Engineer: The target is bacterial phosphopantetheine adenylyltransferase: MDKVIYPGTFDPITHGHEDLVYRASRLFGKVIVAVAVSSGKAPFFSLEERVKMARNVLTGYSNVEVTGFSGLLMEFARQQDAHIIIRGLRAVSDFEYEFQLAGMNRGLYPDVETIFLTPSEQYMFISATIVREIARLGGDVSKFVHPLVIERLRQKKIEMNNGE
The starting minibinder is: MSKEIDKLVKKLEKLLEEYKKKDDVTIDEAKEVLEIAFELNKVLDKENKNLIVVIIIRVSKGGKAKLEVALIPKNDDDEKYDIKIKKR

Co-folded model of the target and the binder:
Amino acid sequence: MDKVIYPGTFDPITHGHEDLVYRASRLFGKVIVAVAVSSGKAPFFSLEERVKMARNVLTGYSNVEVTGFSGLLMEFARQQDAHIIIRGLRAVSDFEYEFQLAGMNRGLYPDVETIFLTPSEQYMFISATIVREIARLGGDVSKFVHPLVIERLRQKKIEMNNGE
Amino acid sequence: MSKEIDKLVKKLEKLLEEYKKKDDVTIDEAKEVLEIAFELNKVLDKENKNLIVVIIIRVSKGGKAKLEVALIPKNDDDEKYDIKIKKR
């Protein structure tokens, strides 16, 4: 039974991420949602917060687990004895870049394969970056994220205001 | 099925039949299939169909791509689906 890694920052987890997990959970025996410590810039939520949110949102799946990791994705994949990375493809314009990254990952971990899944149309424009920006500006993100994430966004905004 | 959906499905099936004769596809060939699949998903969504085109692209040893395309239920209510896009 295939074990796959779905990597990302999940800052926060969105309905777009949930859609991909739903699809992957039906295609593979086990899905590891791998939450990266960093995406190259300071995350909005801590690693612990992002892992906890994703676990709570994804609690209904029997074959999905959520794990934080640091360092190179391919080292994490090797440690998990996983040989499949899944990525979402939201647009044709992303494919060449994603294909190049997949080739580089094989250079680091020759047994690895990258599988691209297309999202449903209603979720293809959702990104965590845009969700964070809308939330910072006081906008309503309820169509893009799980209610548990909305509550965490509200709490985060209160914390930021209190830290004048 | 609308005429637009039928046209796109037939176009996709034709391309996949041509590409099944190969072991692997090029990047440009994969992009062509992706373009049609995304367009089909837009039409399926616009017409409120409980169907989605899923494309699985395996990037494996040798830097080549293998394509698998399926037309499956969008929601989990029906586990049976007709994989008409995949060649019989």

Analyst: The structures and binding effects here are all computed, and none has been tested experimentally.

Engineer: The first trial is S60T. The binder's S60, on strand 1, touches target E113 and makes a backbone hydrogen bond to target R106. Tell me whether the substitution affects binding.

Analyst: It seems to: predicted binding improves, and S60T joins the parent. T60 only grazes R106, while binder V59 takes over that hydrogen bond and loses its backbone pairing with target T114. Threonine's preference for strands may help, though the contacts don't explain the gain.

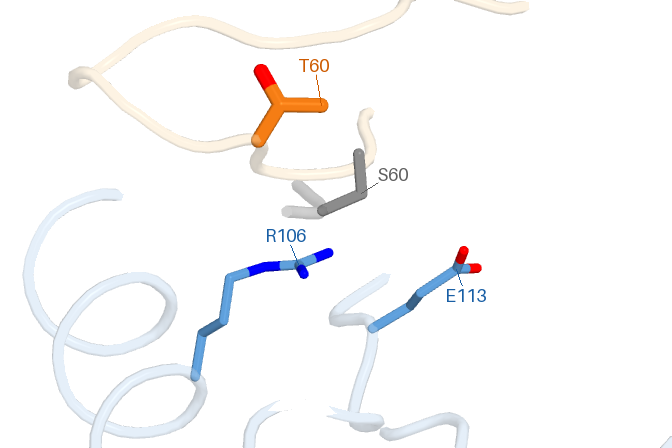
S60T beside target R106 and E113, with the old side chain gray, the new one orange and target residues blue. Dashes in these pictures mark polar contacts in a single prediction; the discussion ignores those that don't recur across predictions.

Engineer: Binder K42, on helix 2, rests against target E121, and I72, on strand 2, brushes target R23. Will the target be bound less tightly after K42R with I72E?

Analyst: Yes, less tightly in the prediction. R42 keeps the E121 contact, while E72 has no lasting partner. Glutamate may suit the strand less well than isoleucine, but neither substitution is isolated.

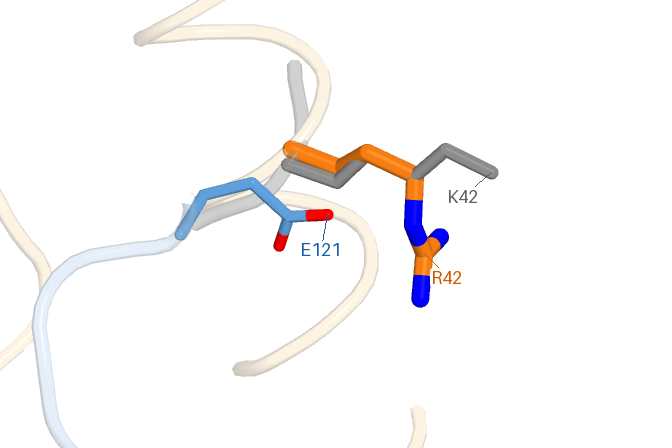
K42R beside target E121.

Engineer: Next, K42R comes with E35K and V53N. Binder E35, on helix 2, touches target V92, and V53, on strand 1, has a backbone hydrogen bond to target T118. Is this variant worth pursuing?

Analyst: No, it is predicted to bind worse. K35 and R42 keep their partners and N53 hydrogen-bonds to T118, but the binder shifts, losing contacts with target R23. Asparagine is a poorer strand former than valine, which may contribute.

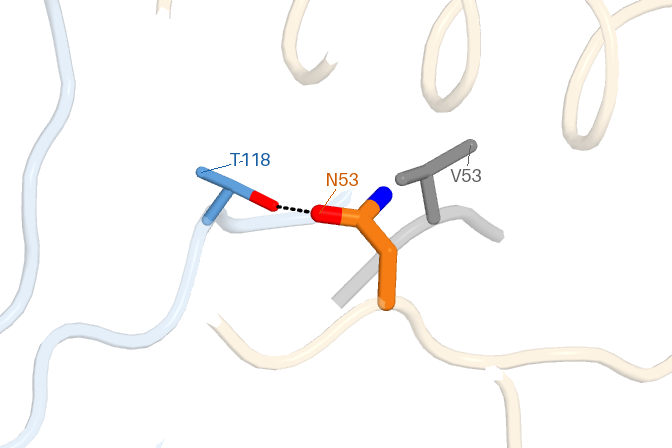
V53N beside target T118.

Engineer: The binder's terminal R88 has no regular contact with the target. For R88K, which way does binding move?

Analyst: Neither way in the model, so the parent stays. K88 also has no partner, as might be expected of a like-charged swap away from the interface.

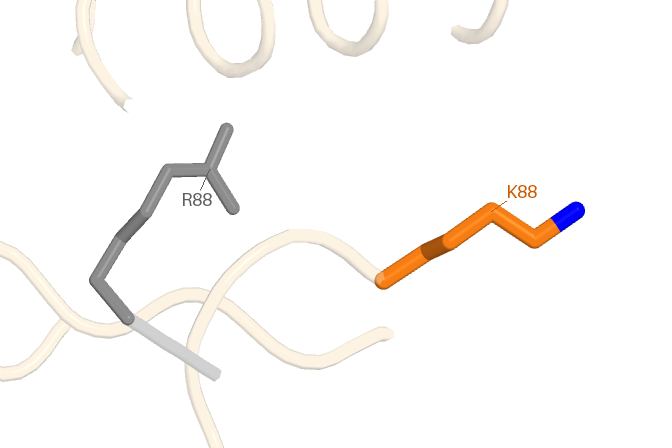
R88K, with the old binder laid onto the new pose and no target residue close enough to draw.

Engineer: Binder F38, on helix 2, nestles among target L89, R90, A91, V92, T118 and M124. What is the expected affinity change for F38R?

Analyst: A predicted decrease. R38 forms a salt bridge with target E121 and still touches M124, but gives up the rest. An ion pair apparently cannot replace an aromatic ring in this largely nonpolar pocket.

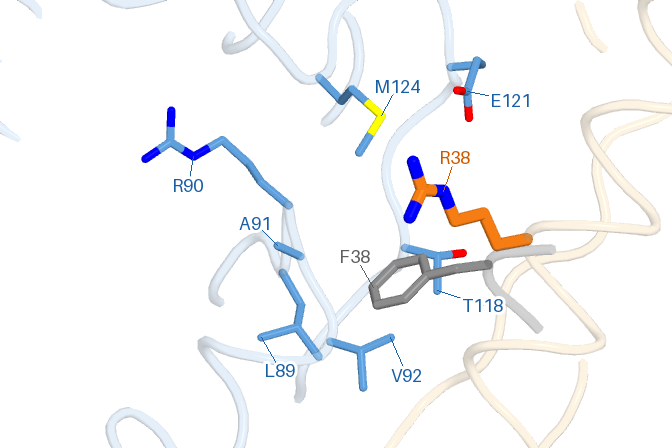
F38R among target L89, R90, A91, V92, T118, E121 and M124.

Engineer: Tell me whether K42D, replacing the binder lysine that lies against target E121, affects binding.

Analyst: It seems to: modeled binding weakens. D42 still touches E121, putting negative charges together, so repulsion is the likely cost.

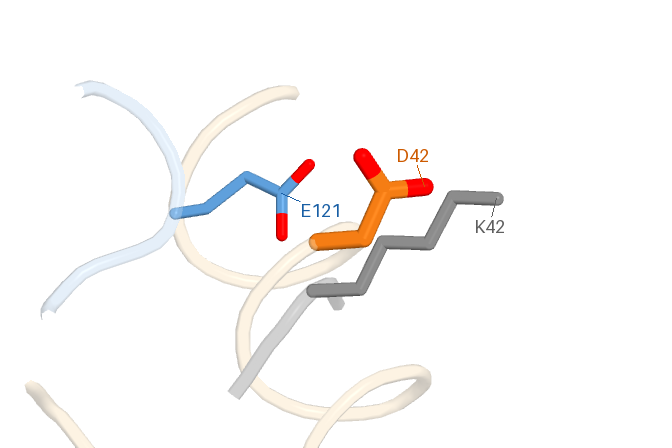
K42D beside target E121.

Engineer: Binder V54, on strand 1, touches target R23, while K46 on helix 2 and G62 in a loop lack target partners. Will binding be looser after K46E, V54T and G62E?

Analyst: No, about equally tight by prediction, and the parent is kept. T54 touches target R23 and L117, E62 skims target R106, and E46 stays free. Binder I55 gains backbone bonding to target T118, but helix 2 loses some nonpolar contact, so the changes may cancel.

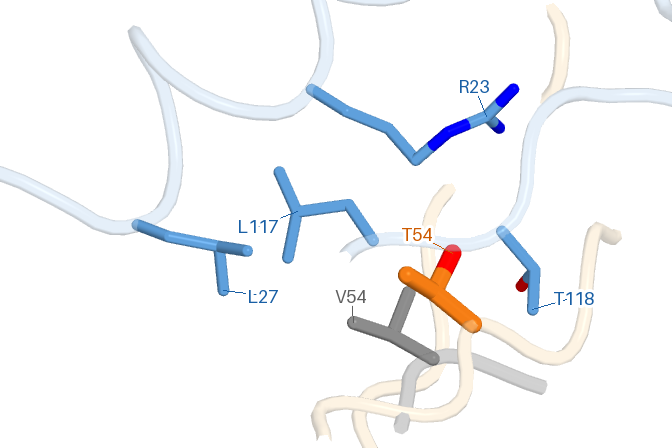
V54T among target R23, L27, L117 and T118.

Engineer: In a binder loop, K74 lightly touches target Y22, R23 and S120, and Y81 leans on target R26. Is K74M with Y81D worth pursuing?

Analyst: No, computed binding is worse. M74 only brushes Y22, and D81 loses R26 despite their opposite charges. Losing the ring's contact may matter, but the methionine could also be responsible.

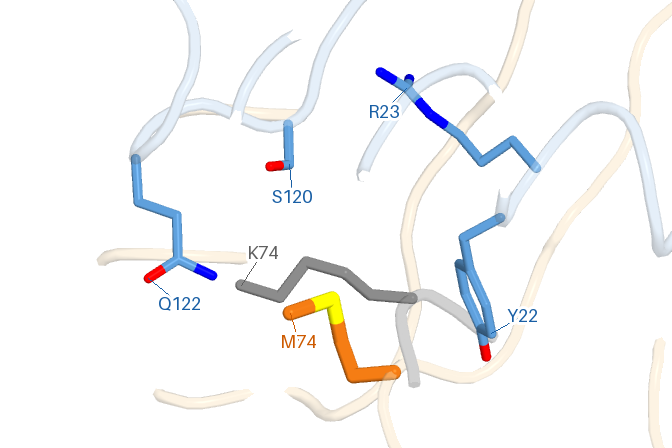
K74M near target Y22, R23, S120 and Q122.

Engineer: Binder K31, on helix 2, lies across target V92, F95 and E96, forming a salt bridge with E96. Which direction does K31Q take binding?

Analyst: Downward: predicted binding deteriorates. Q31 keeps V92 and F95, but a neutral amide cannot form the salt bridge. That suggests the charge matters here.

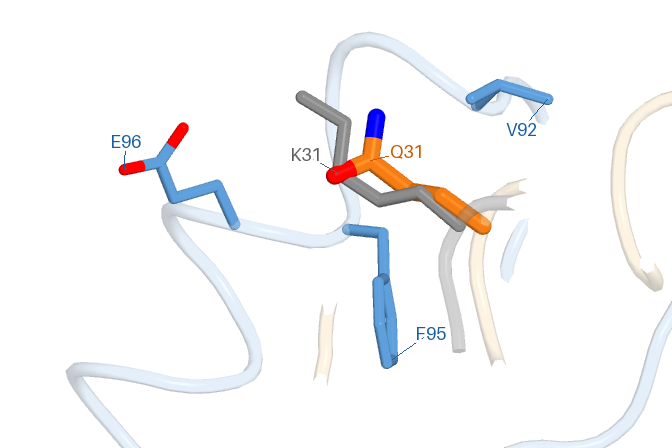
K31Q beside target V92, F95 and E96.

Engineer: Now N41Y, K64I and K74R. Binder N41, on helix 2, grazes target T118, P119 and E121. K64, on strand 2, grazes target F99, and K74 skims target Y22, R23 and S120. What affinity change is expected?

Analyst: A large predicted decrease. Y41 hydrogen-bonds to target R23 and touches P119 and S120, I64 meets F99, and R74 makes a backbone hydrogen bond to Y22. However, R74 sits near the positive R23, binder D45 nears the negative E121, and binder I52 loses S120. Repulsion and crowding may outweigh the additions.

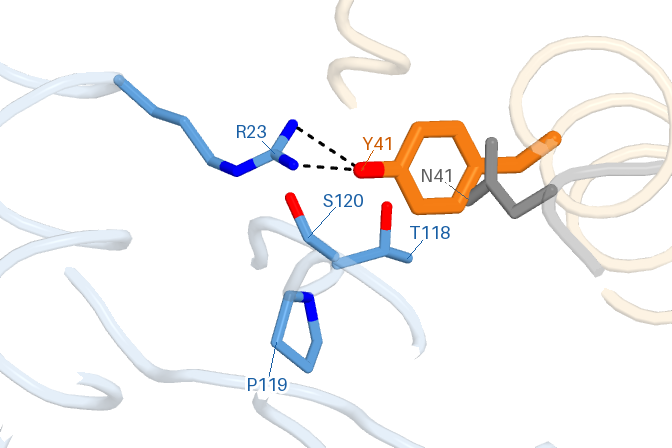
N41Y among target R23, T118, P119 and S120.

Engineer: Binder R58, on strand 1, touches target E113. Loop residue D76 has a backbone hydrogen bond to target Y22 and a salt bridge with target R26, which Y81 also touches. Do R58M, D76N and Y81E together affect binding?

Analyst: They seem to: predicted binding weakens. M58 contacts target I115 instead of E113, N76 only skims its former partners, and E81 has none. Removing complementary charges is a plausible cause, though the losses can't be separated.

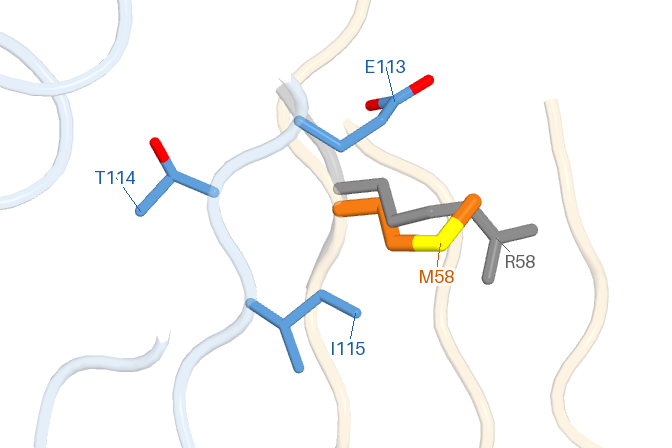
R58M beside target E113, T114 and I115.

Engineer: Binder D45, on helix 2, touches target E121, and I52, on strand 1, touches target R23 and S120. Will the target be held less tightly after D45Y and I52L?

Analyst: No, about as tightly in the model, so neither is adopted. Y45 adds target Q122, apparently to little effect, and L52 keeps isoleucine's partners. Binder V54 loses R23, as in several variants predicted to be weaker, so that loss alone probably doesn't explain them.

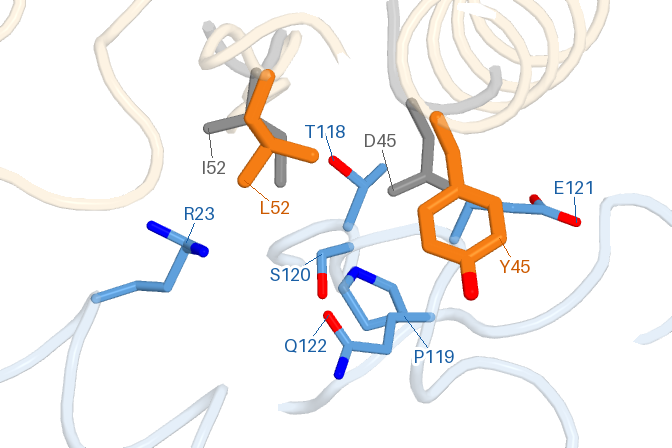
I52L and D45Y near target R23, T118, P119, S120, E121 and Q122.

Engineer: Binder I55, on strand 1, rests on target T118, while Y19 on helix 1 and G62 lack target partners. Is a variant with Y19I, I55V and G62E worth pursuing?

Analyst: Yes, it is predicted to bind better, and all three enter the parent. V55 keeps T118 and pairs with its backbone, and binder V59 regains its pairing with target T114. I19 makes no contact, and E62 sits near the like-charged target E113. The smaller valine may let the strands settle together, but no substitution earns the credit alone.

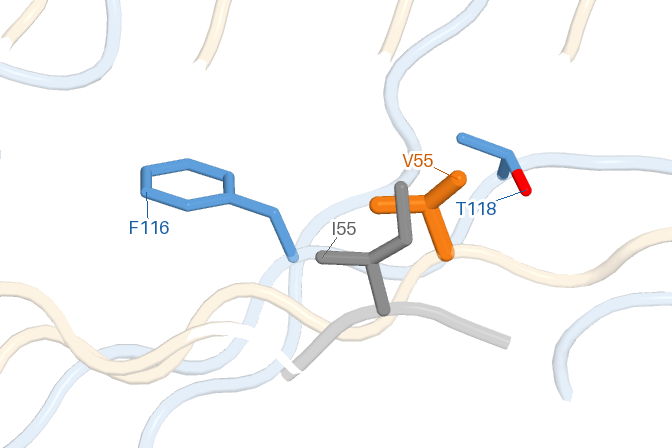
I55V beside target F116 and T118.

Engineer: In this parent, R58 forms a salt bridge with target E113 and lies against target I115. Which way does R58E move binding?

Analyst: Sharply downward in the prediction. E58 faces E113 with the same charge and loses I115, and binder V55 loses its backbone pairing with target T118. Turning attraction into repulsion probably unsettles the strand.

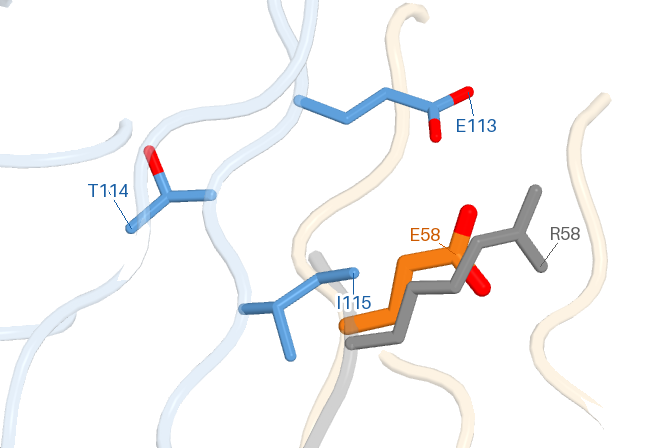
R58E beside target E113, T114 and I115.

Engineer: Binder L34, on helix 2, sits against target L89 and F95, and loop residue E62 is near target E113. What is the expected affinity change for L34G with E62W?

Analyst: A large computed decrease. G34 scarcely reaches F95, W62 finds no partner, and binder V55 again loses its pairing with target T118. Glycine removes nonpolar bulk and tends to destabilize helices, making it the likelier cause, although it isn't tested alone.

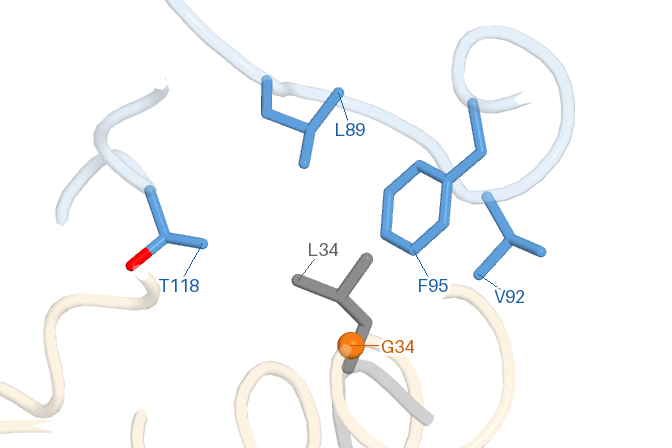
L34G among target L89, V92, F95 and T118.

Engineer: Binder I52 touches target R23 and S120, and A65, on strand 2, just reaches target F99. Tell me whether I52Y with A65L affects binding.

Analyst: It seems to: predicted binding improves, and both pass into the parent. Y52 lies against target P119 and S120, while L65 reaches target F95 and F99. Aromatic rings sit well against proline, and leucine can fill space that alanine leaves, so either or both may help.

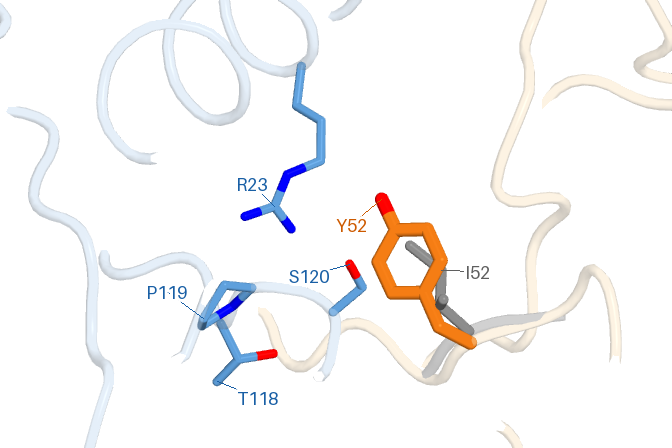
I52Y among target R23, T118, P119 and S120.

Engineer: Binder V54 now only brushes target R23 and T118. Will binding be less tight after V54T alone?

Analyst: No, it is predicted to be about the same, and valine stays. T54 hydrogen-bonds to R23 and the backbone of T118. Those bonds may only repay the cost of taking the hydroxyl out of water.

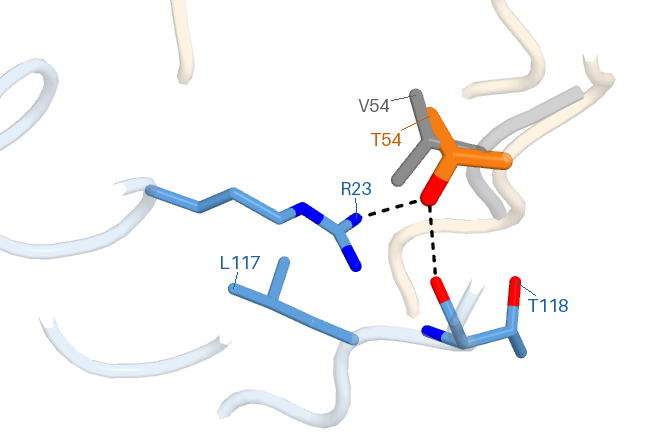
V54T beside target R23, L117 and T118.

Engineer: Binder D45 still touches target E121, and R58 has its salt bridge with target E113 and contact with I115. Is D45Y with R58E worth pursuing?

Analyst: No, it binds worse in the model. Y45 touches target E121 and Q122, while E58 keeps I115 but faces the negative E113. The earlier R58E trial points to the charge reversal. The drop is smaller here, but the parent differs, so D45Y can't be credited with softening it.

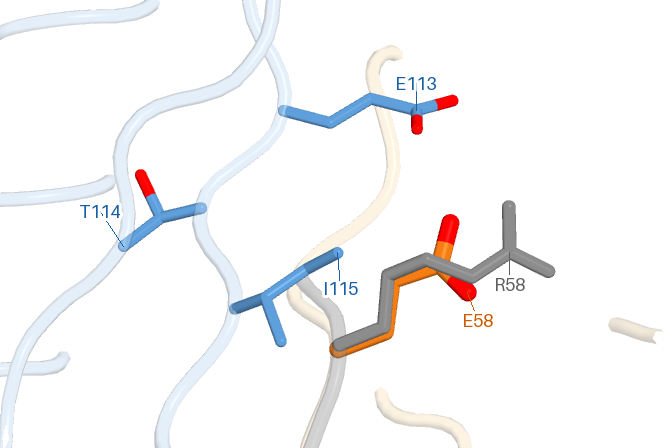
R58E near target E113, T114 and I115.

Engineer: Which design comes out best overall?

Analyst: The one carrying Y19I, I52Y, I55V, S60T, G62E and A65L, with a confidently modeled interface and far better predicted binding than the start: MSKEIDKLVKKLEKLLEEIKKKDDVTIDEAKEVLEIAFELNKVLDKENKNLYVVVIIRVTKEGKLKLEVALIPKNDDDEKYDIKIKKR

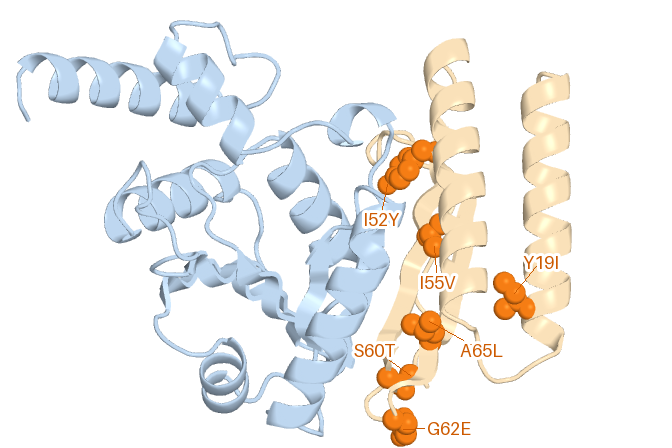
The final complex, with the target pale blue, the binder pale orange and side chains that differ from the start as orange spheres.

Engineer: What does this target want from a binder?

Analyst: The predictions favor a binder strand that pairs with the backbone of target T114, F116 and T118, using the branched, nonpolar V55, I57 and V59, with threonine at 60. Beside it, they favor nonpolar cover for target L89, V92, F95 and F99, supplied by binder I27, A30, L34, F38 and L65, with Y52 against target P119. Support for V55, Y52 and L65 comes only from combined substitutions.

They also favor positive side chains at binder 31 and 58, facing target E96 and E113, and keeping lysine at 42 beside target E121. They disfavor acids at 42 or 58, arginine in place of the ring at 38, and probably glycine at 34. Extra hydrogen bonds at 54 bring no predicted gain.